# Shaping an antibody interface against FluMu gp41

Our starting design is an antibody Fv whose heavy chain (HC) and light chain (LC) both sit against Mu-like prophage FluMu protein gp41. However plausible they seem, all structures and binding effects here are computed, not measured.

Target: MKITLAKPVTYKEQEYKELDIDLDGLNGIDLMKANAAQRGNPDNVVPALSMGYQAQVAAFAANVPIEVIHQLCAPDFVKVTIEVQNFLLGRD

Starting design: VH: QVQLVQSGAEVKKPGASVKVSCKASGYDYEYYQIHWVRQAPGQGLEWMGRISFYYGITKYAPRLQDRVTMTRDTSTSTVYMELSSLRSEDTAVYYCARSEPTSEEKFQYWGQGTTVTVSS VL: DVVMTQSPLSLPVTLGQPASISCKSSQSLQTDDGKNYLNWFQQRPGQSPRRLIYEASNRVSGVPDRFSGSGSGTDFTLKISRVEAEDVGVYYCMQDLTSPYTFGQGTRLEIK

In silico complex, binder last:
Amino acid sequence: MKITLAKPVTYKEQEYKELDIDLDGLNGIDLMKANAAQRGNPDNVVPALSMGYQAQVAAFAANVPIEVIHQLCAPDFVKVTIEVQNFLLGRD
Amino acid sequence: QVQLVQSGAEVKKPGASVKVSCKASGYDYEYYQIHWVRQAPGQGLEWMGRISFYYGITKYAPRLQDRVTMTRDTSTSTVYMELSSLRSEDTAVYYCARSEPTSEEKFQYWGQGTTVTVSS
Amino acid sequence: DVVMTQSPLSLPVTLGQPASISCKSSQSLQTDDGKNYLNWFQQRPGQSPRRLIYEASNRVSGVPDRFSGSGSGTDFTLKISRVEAEDVGVYYCMQDLTSPYTFGQGTRLEIK
């Protein structure tokens, strides 16, 4: 998924205007690493439905700091996390 | 100034493996990908795959998937491409290229190329 | 895989004259946001490739304005308004919409 952000994000003096979210490039080890990175998140009960896990998977797939995903405006964040959720659930 | 410096030329026999290195130096930005692109003599360019430096996540061209492995060493800012079961058709110049997350910075920096010759 | 087809494969040009290179893809390179994931690269003799154009029409910073890209969907063109001696080399189009990324066969530009 290639996405132009409705609002650019600036993090550590780097401006992000778009994301190239390549979910098909991830394997099972990558998804397990994303889950390990969410260790201690009380909302990560069912990872495929957790926005924290979905954000981590998106950061891996887009090759950006997770803070960039966290700082997306709400419409961009929802678009990104829904795409990850659909991928994880085998939808679309 | 970002620079990519590759390891030196290699001569190999069919069936061997080769491991080419690509060392990044310059600006201290870790969220980049290294792509490998090869060019057989007198031929065009072929994308082989890429590795994300910070996360270590790989994607390979399906045609090479069974023979190519990419790794990285975060302590030395170096990426490696290993191609196994070499054939004469693998004789090429192998380039590494650096992409950053923004569209205008994709494939922005290239290594000098590494000649790999596979001959009996 | 997306097949990228360039024409011509050999392009002799007189210094100071325009040059035009065509690239056609077997699938549309355009996404829902209207962007076209088509790049143009230059490879001078004995050198590594250099990207000139991204998203079909945007010049990379530092690329002379005599280079321009156009097209959408499956049909793309690179133009050089006035060819200079330093423009000698091989030009490649490349799609980065879907993996594996694929290049055209190359167009060799020569001064006649």
């Amino acid at each position: 998924m290639k996405i132009t952000l409705a609002k650019p994000v600036t993090y550590k003096e780097q401006e992000y205007k778009e994301l190239d979210i390549d979910l098909d490039g991830l394997n099972g080890i990558d998804l397990m690493k994303a889950n390990a990175a969410q260790r201690g998140n009380p909302d990560n009960v069912v990872p495929a439905l957790s926005m924290g896990y979905q954000a981590q998977v998106a950061a891996f797939a887009a090759n950006v700091p997770i803070e960039v995903i966290h700082q997306l405006c709400a419409p961009d964040f929802v678009k990104v996390t829904i795409e990850v959720q659909n991928f994880l659930l085998g939808r679309d | 100034q970002v620079q990519l410096v590759q390891s030196g030329a290699e001569v190999k026999k069919p069936g061997a493996s080769v491991k080419v290195s690509c060392k990044a130096s310059g600006y201290d930005y870790e969220y980049y990908q290294i792509h490998w692109v090869r060019q057989a003599p007198g031929q065009g360019l072929e994308w082989m795959g890429r590795i994300s430096f910070y996360y270590g996540i790989t994607k390979y061209a399906p045609r090479l998937q069974d023979r190519v492995t990419m790794t990285r060493d975060t302590s030395t800012s170096t990426v490696y491409m290993e191609l196994s079961s070499l054939r004469s058709e693998d004789t090429a110049v192998y380039y590494c290229a650096r992409s950053e997350p923004t569209s205008e910075e994709k494939f922005q920096y290239w290594g000098q190329g590494t000649t790999v010759t596979v001959s009996s | 895989d997306v097949v990228m087809t360039q024409s011509p494969l050999s392009l002799p040009v007189t210094l100071g004259q325009p040059a035009s290179i065509s690239c056609k893809s077997s699938q549309s390179l355009q996404t829902d946001d209207g962007k076209n994931y088509l790049n143009w690269f230059q490879q001078r003799p004995g050198q590594s490739p250099r990207r000139l154009i991204y998203e079909a029409s945007n010049r990379v910073s530092g690329v002379p304005d005599r280079f321009s890209g156009s097209g959408s969907g499956t049909d793309f063109t690179l133009k050089i308004s006035r060819v200079e001696a330093e423009d000698v080399g091989v030009y490649y189009c490349m799609q980065d919409l879907t993996s594996p990324y694929t290049f055209g066969q190359g167009t060799r530009l020569e001064i006649k």

Numbering runs sequentially along each chain, and residues without an HC or LC label belong to the target.

HC Tyr31, HC Tyr55 and HC Ile57 cover a largely nonpolar patch that includes Leu26, Phe60, Val64 and Pro65. HC Arg50 and HC Lys59 form salt bridges with Asp22. The light chain meets a strand at Lys2 and Thr4, and LC Lys35 pairs with Glu18. Each step modifies the working design, the best one so far.

## Step 1: HC Ser103Gly and LC Leu97Val

HC Ser103 hydrogen-bonds to Glu18, and LC Leu97 rests against Lys2. True or false: shrinking them to glycine and valine strengthens binding.

Prediction: False; binding is essentially unchanged, so the working design stays. Both contacts fade, while the HC Tyr32 backbone gains a hydrogen bond to Asn63, which may compensate.

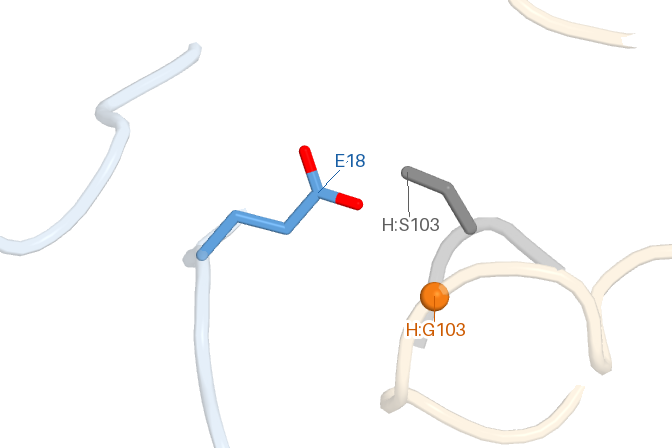
HC Ser103Gly beside Glu18, with the old side chain gray, the new residue orange and the target blue. These views use one predicted model apiece and draw its polar contacts as dashes; the text goes by what most predictions agree on, which may be fewer bonds.

## Step 2: HC Ser52Thr and LC Leu97Phe

HC Ser52 grazes Asn63, and LC Leu97 lies against Lys2. True or false: threonine and phenylalanine here would boost affinity.

Prediction: False; affinity stays level, and neither is kept. HC Thr52 fits closer to Asn63. LC Phe97 only skims Lys2, but LC Thr31 takes up that packing, perhaps evening the trade.

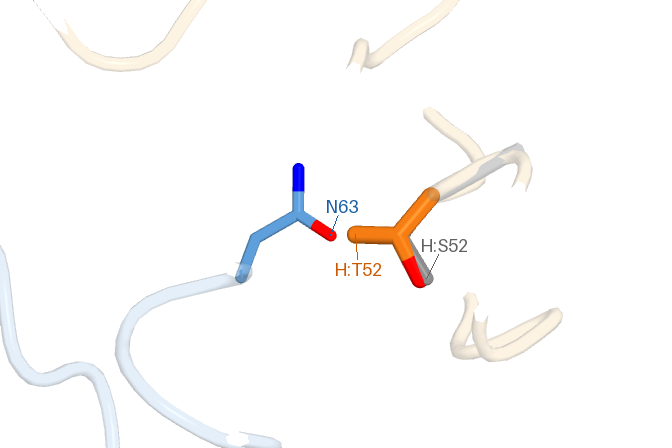
HC Ser52Thr beside Asn63.

## Step 3: HC Tyr32Thr and HC Pro101Leu

HC Tyr32 brushes Asn63, while HC Pro101 nestles against Tyr16 and Val64. How would you describe the impact of these substitutions?

Prediction: Negative, most likely, so we drop them. HC Thr32 still brushes Asn63, but HC Leu101 keeps only Tyr16, and HC Lys59 loses its packing against Asp22. Removing proline's rigid ring may loosen the loop, though either change could be responsible.

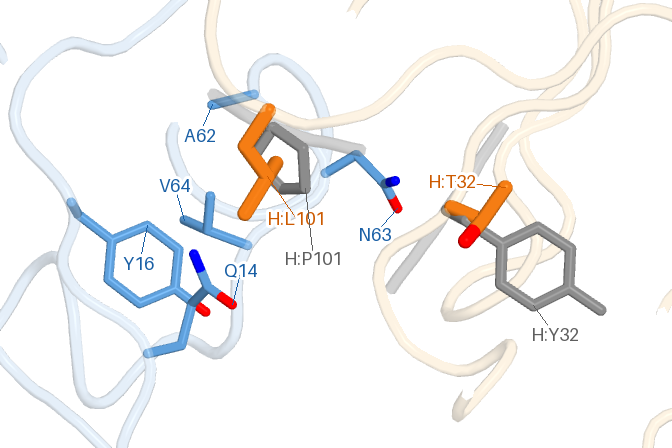
HC Pro101Leu and HC Tyr32Thr near Tyr16, Asn63 and Val64.

## Step 4: HC Ser52Gln and HC Glu105Gly

HC Ser52 just reaches Asn63, and HC Glu105 just reaches Gln14. Which binds more strongly, this variant or the working design?

Prediction: The variant appears stronger, and both substitutions carry forward. HC Gln52 lies against Asn63 and hydrogen-bonds to the Phe60 backbone. HC Gly105 has no lasting contact, and HC Pro101 leaves Val64. Glutamine's longer reach plausibly helps, though the glycine may contribute too.

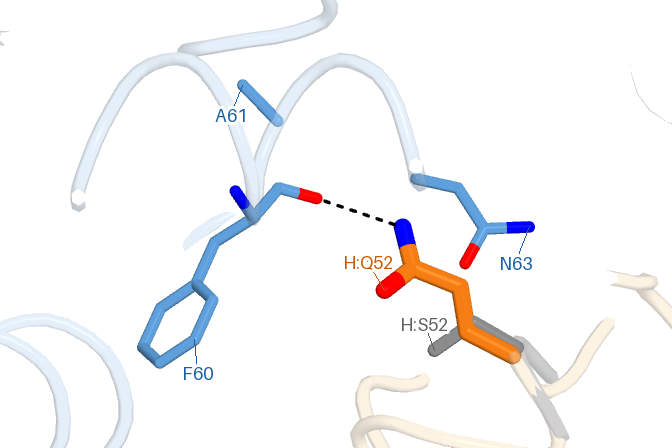
HC Ser52Gln with Phe60, Ala61 and Asn63.

## Step 5: HC Tyr29Val and HC Ser103Tyr

HC Tyr29 leans on Gln14 and hydrogen-bonds to Tyr16; HC Ser103 bonds to Glu18. Judge this variant: does binding drop?

Prediction: Yes, it drops sharply, and we discard it. HC Val29 loses steady contact, HC Tyr103 merely grazes Glu18, and HC Tyr31 slips off Val64. The missing hydrogen bonds probably account for part of the cost.

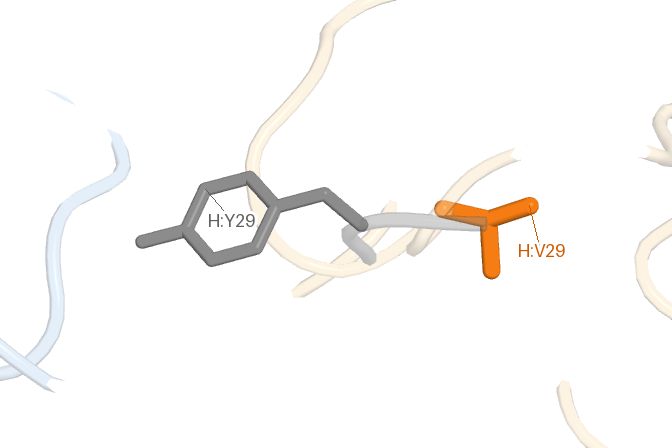
HC Tyr29Val, with the old binder laid onto the new pose and no target residue close enough to draw.

## Step 6: HC Thr102Gly and LC Asp33Glu

HC Thr102 skims Gln14 and Glu15, and LC Asp33 hydrogen-bonds to Thr4. Is this variant a poorer binder than the working design?

Prediction: No, it is a better binder, and we keep both substitutions. LC Glu33 retains the Thr4 bond, packs against that residue and also bonds to its backbone. HC Gly102 lightly touches Glu18. Glutamate's extra methylene seems to supply useful reach, although glycine's flexibility may also matter.

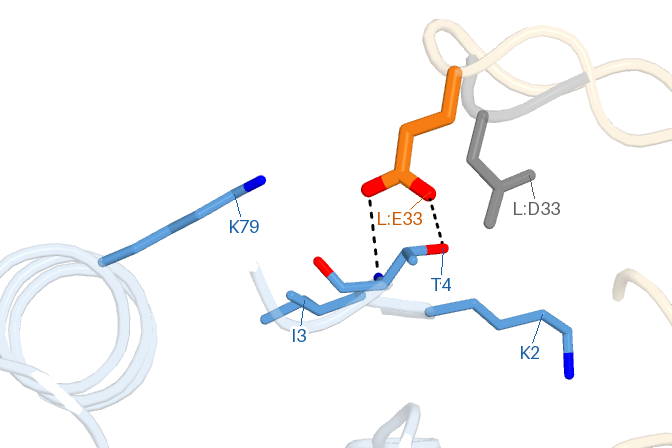
LC Asp33Glu near Lys2, Ile3, Thr4 and Lys79.

## Step 7: HC Tyr32Ala and LC Leu97Phe

HC Tyr32 hardly meets Asn63, while LC Leu97 rests on Lys2. True or false: alanine and phenylalanine here strengthen binding.

Prediction: False; binding gets weaker, and neither stays. Both new residues only graze those partners. Despite new hydrogen bonds elsewhere, LC Glu33 loses the Thr4 backbone and HC Tyr29 leaves Gln14. Since LC Phe97 was tolerated in step 2, the lost tyrosine is the likelier cause, perhaps because it supports its loop.

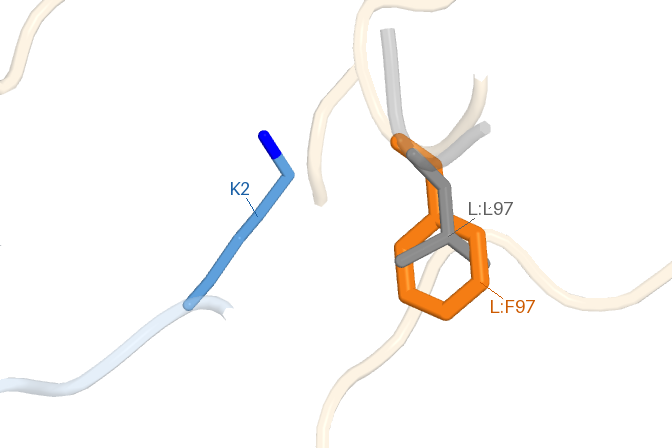
LC Leu97Phe beside Lys2.

## Step 8: LC Glu33Val and LC Leu97Glu

LC Glu33 holds Thr4 through packing and hydrogen bonds, and LC Leu97 contacts Lys2. True or false: these substitutions would boost affinity.

Prediction: False; affinity goes down, so the working design stands. LC Val33, whose side chain cannot hydrogen-bond, loses its hold, a likely cause. LC Glu97 scarcely engages Lys2 despite their opposite charges.

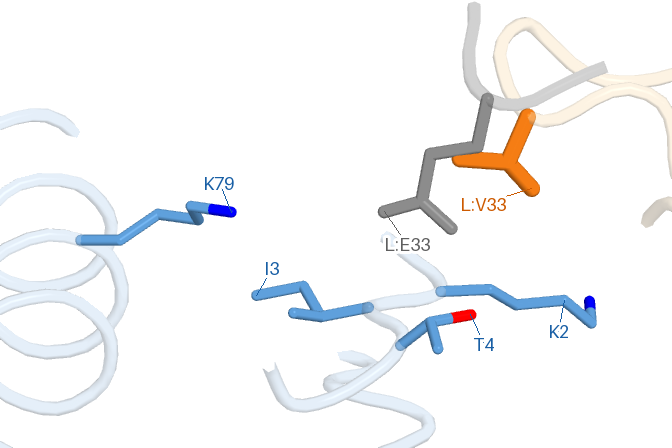
LC Glu33Val near Lys2, Ile3, Thr4 and Lys79.

## Step 9: HC Gln52Arg

HC Gln52 bonds to the Phe60 backbone and lies against Asn63. What impact would arginine have on binding?

Prediction: Strongly negative, most likely, so glutamine stays. HC Arg52 keeps Asn63 but bonds to the backbones of Asp20 and Ala61 instead. HC Lys59 leaves Gly25, and HC Glu104 approaches the like-charged Asp20. The longer, charged side chain may distort the surrounding fit.

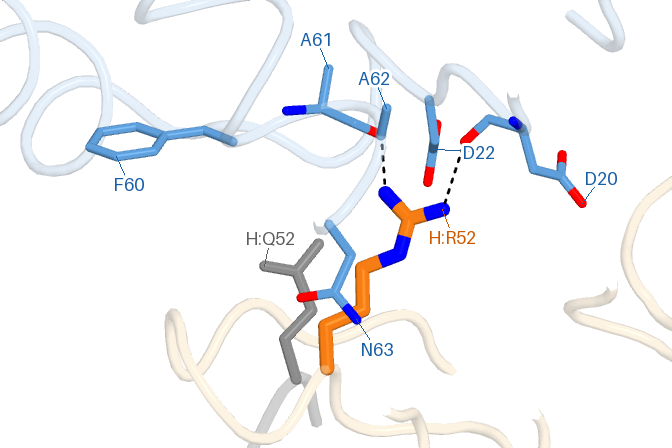
HC Gln52Arg among Asp20, Phe60, Ala61 and Asn63.

## Step 10: LC Glu33Ser

LC Glu33 reaches both the side chain and backbone of Thr4. Rank serine against the working design: which binds more strongly?

Prediction: The working design does, and it stays. LC Ser33 only brushes Thr4, and new contacts between LC Tyr37 and Glu18 apparently fail to compensate. This lone substitution shows that the position matters, with serine probably too short.

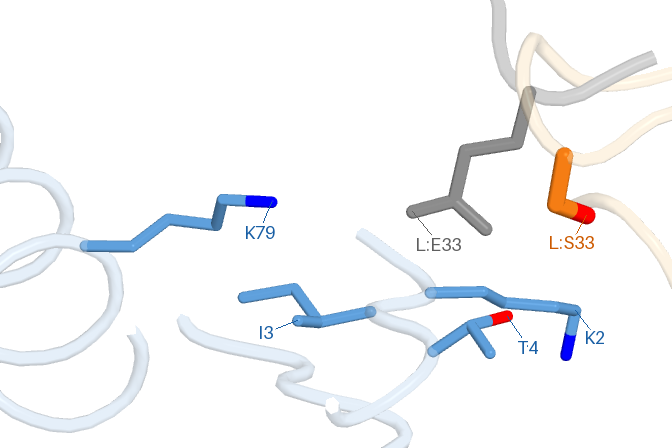
LC Glu33Ser near Lys2, Ile3, Thr4 and Lys79.

## Step 11: HC Tyr31Phe and HC Gln52Asn

HC Tyr31 covers Val64 and Pro65, while HC Gln52 engages Phe60 and Asn63. Judge these conservative substitutions: does binding drop?

Prediction: Yes, it drops, and both are set aside. HC Phe31 preserves the packing, but HC Asn52 keeps only Asn63. The shorter amide probably cannot reach the Phe60 backbone, though tyrosine's lost hydroxyl could also count.

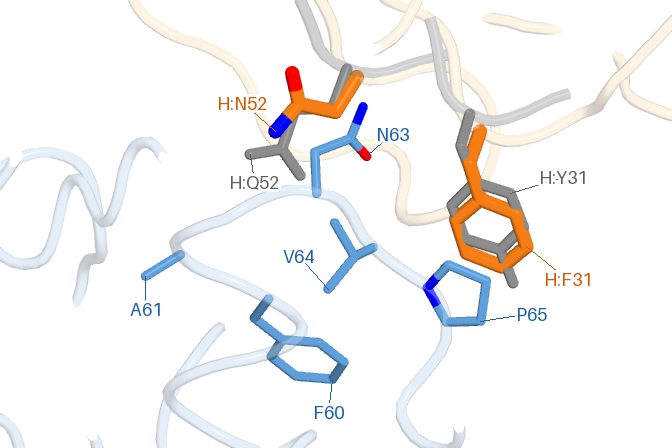
HC Tyr31Phe and HC Gln52Asn with Phe60, Asn63, Val64 and Pro65.

## Step 12: LC Glu33Trp

LC Glu33 is hydrogen-bonded to Thr4. Does tryptophan here make a poorer binder than the working design?

Prediction: Yes, a poorer binder, so glutamate remains. LC Trp33 spreads across Ile3, Thr4 and Lys79 without hydrogen-bonding. LC Lys35 also loses its Thr4 bond, though LC Tyr37 gains one to Glu18. Bulk seems a poor replacement for polar pairing along this strand.

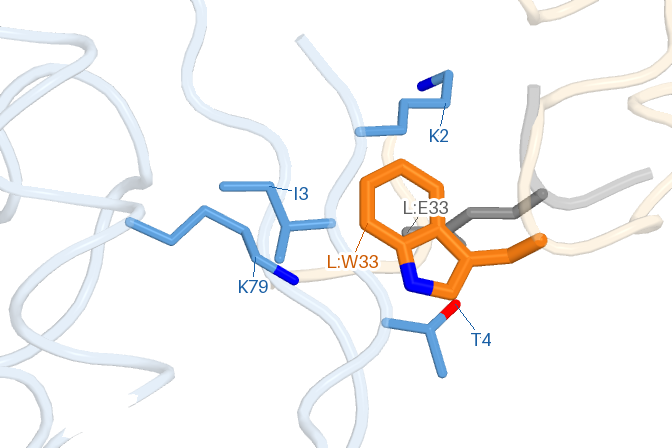
LC Glu33Trp near Lys2, Ile3, Thr4 and Lys79.

## Step 13: HC Tyr32Ser and HC Gln52Ser

HC Tyr32 skims Asn63; HC Gln52 packs there and bonds to the Phe60 backbone. True or false: serine at both positions strengthens binding.

Prediction: False; binding gets much weaker, and we keep neither. Both serines remain near Asn63, which gains other contacts, but the Phe60 bond disappears. Losing it together with the tyrosine's possible loop support may explain the large drop.

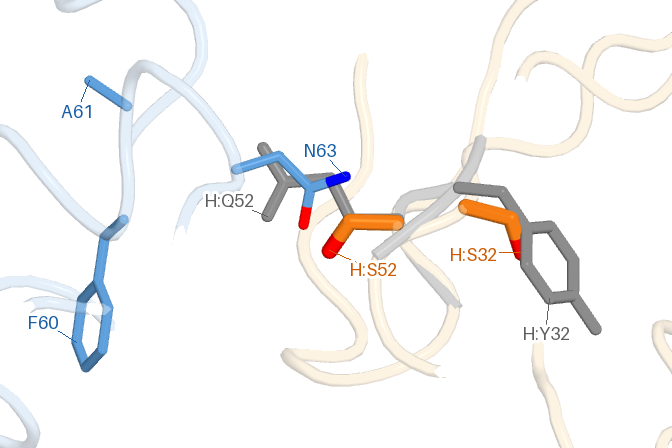
HC Gln52Ser and HC Tyr32Ser with Phe60, Ala61 and Asn63.

## Step 14: HC Tyr29Ile and HC Lys59Tyr

HC Tyr29 engages Gln14 and Tyr16, while HC Lys59 touches Gly25 and forms a salt bridge with Asp22. True or false: these substitutions would raise affinity.

Prediction: False; affinity falls steeply, and the variant is dropped. HC Ile29 makes no stable contact, and HC Tyr59 retains only Gly25. LC Ser99 now hydrogen-bonds to Asp22, probably too little to replace the salt bridge and the tyrosine's contacts.

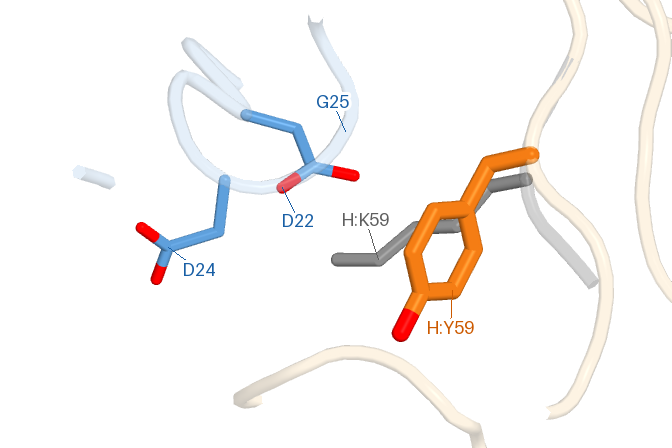
HC Lys59Tyr beside Asp22, Asp24 and Gly25.

## Step 15: HC Tyr31Glu

HC Tyr31 lies across Val64 and Pro65. How would you describe the impact of glutamate here?

Prediction: Very negative, most likely, so tyrosine stays. HC Glu31 keeps only Pro65, which HC Tyr54 now also touches. HC Tyr29 loses its Tyr16 bond, and HC Glu104 nears Asp20. A carboxylate probably suits this nonpolar patch far less than a ring does.

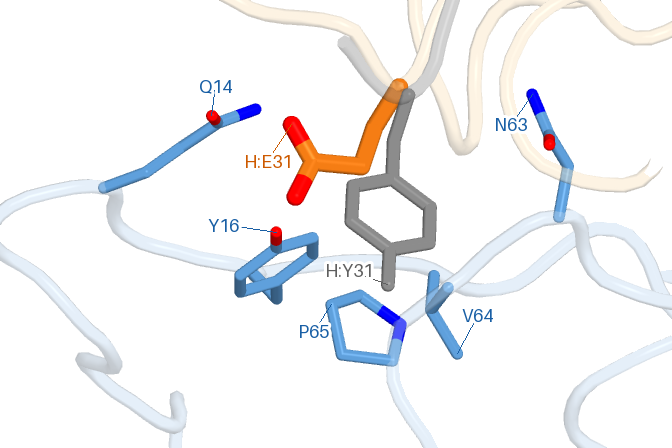
HC Tyr31Glu near Tyr16, Val64 and Pro65.

## Step 16: HC Gln33Thr

HC Gln33 makes only glancing contact with Asn63. Which binds more strongly, the threonine variant or the working design?

Prediction: The variant appears stronger and becomes the working design. HC Thr33 hydrogen-bonds to Asn63. Elsewhere, HC Tyr29 settles against Tyr16, HC Pro101 meets Gln14, and HC Gly102 bonds backbone to backbone with Asp20. The compact side chain may place its hydroxyl well while letting the loops sit closer.

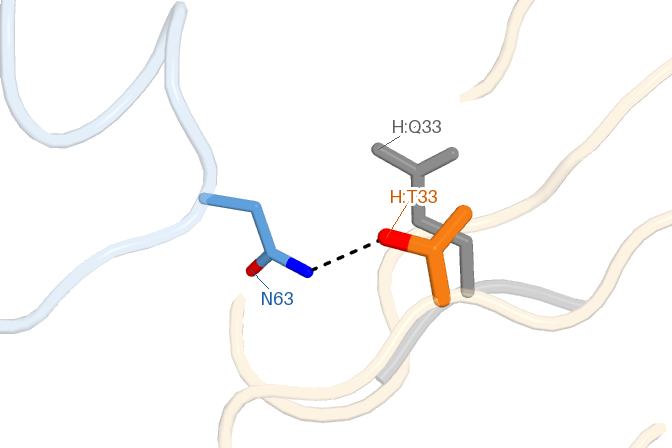
HC Gln33Thr beside Asn63.

## Step 17: HC Tyr31Leu and LC Leu97Gln

HC Tyr31 covers Val64 and Pro65, and LC Leu97 leans on Lys2. Judge this variant: does binding drop?

Prediction: Yes, it drops heavily, and neither is kept. HC Leu31 holds only Pro65, LC Gln97 grazes Lys2, and other heavy-chain contacts with Gln14, Tyr16 and Asn63 are lost. The resemblance to step 15 suggests that the ring's shape matters, though the light-chain change may contribute.

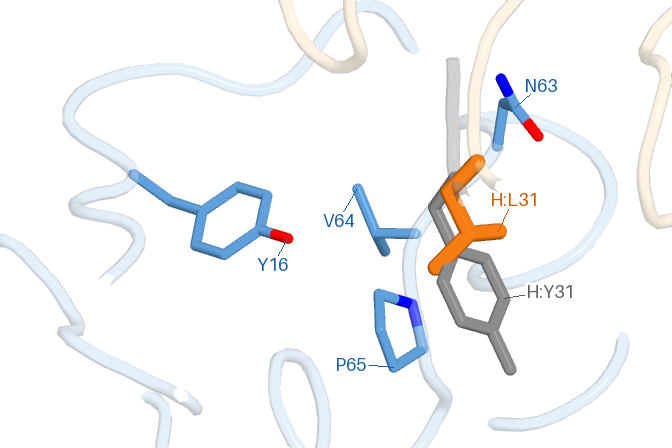
HC Tyr31Leu near Tyr16, Asn63, Val64 and Pro65.

## What does this target want from a binder?

The best design comes from step 16 and is predicted to bind far better than the start. It carries HC Gln33Thr, HC Ser52Gln, HC Thr102Gly, HC Glu105Gly and LC Asp33Glu.

Final design: VH: QVQLVQSGAEVKKPGASVKVSCKASGYDYEYYTIHWVRQAPGQGLEWMGRIQFYYGITKYAPRLQDRVTMTRDTSTSTVYMELSSLRSEDTAVYYCARSEPGSEGKFQYWGQGTTVTVSS VL: DVVMTQSPLSLPVTLGQPASISCKSSQSLQTDEGKNYLNWFQQRPGQSPRRLIYEASNRVSGVPDRFSGSGSGTDFTLKISRVEAEDVGVYYCMQDLTSPYTFGQGTRLEIK

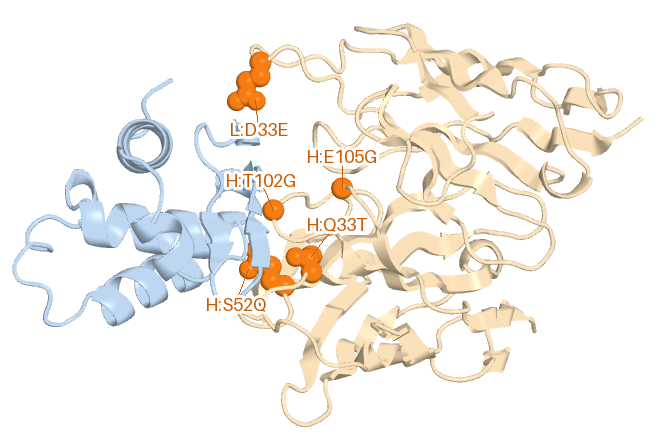
The final complex, with the target pale blue, the binder pale orange and side chains that differ from the start as orange spheres.

The predictions favor polar side chains of matching reach: threonine at HC 33 for Asn63, glutamine at HC 52 for the Phe60 backbone, and glutamate at LC 33 for Thr4. They also favor an aromatic ring at HC 31 over Val64 and Pro65.

Paired substitutions suggest, less firmly, keeping HC Tyr29 against Tyr16, HC Lys59 against Asp22, and HC Tyr32 despite its sparse contacts. The new glycines were never tested alone. HC Arg50, HC Tyr55, HC Ile57 and LC Lys35 also carry the modelled interface but were never varied.

The predictions argue against shortening HC Gln52 or LC Glu33, putting arginine at HC 52, placing hydrophobic residues at LC 33, or trading the HC Tyr31 ring for a charged or aliphatic side chain.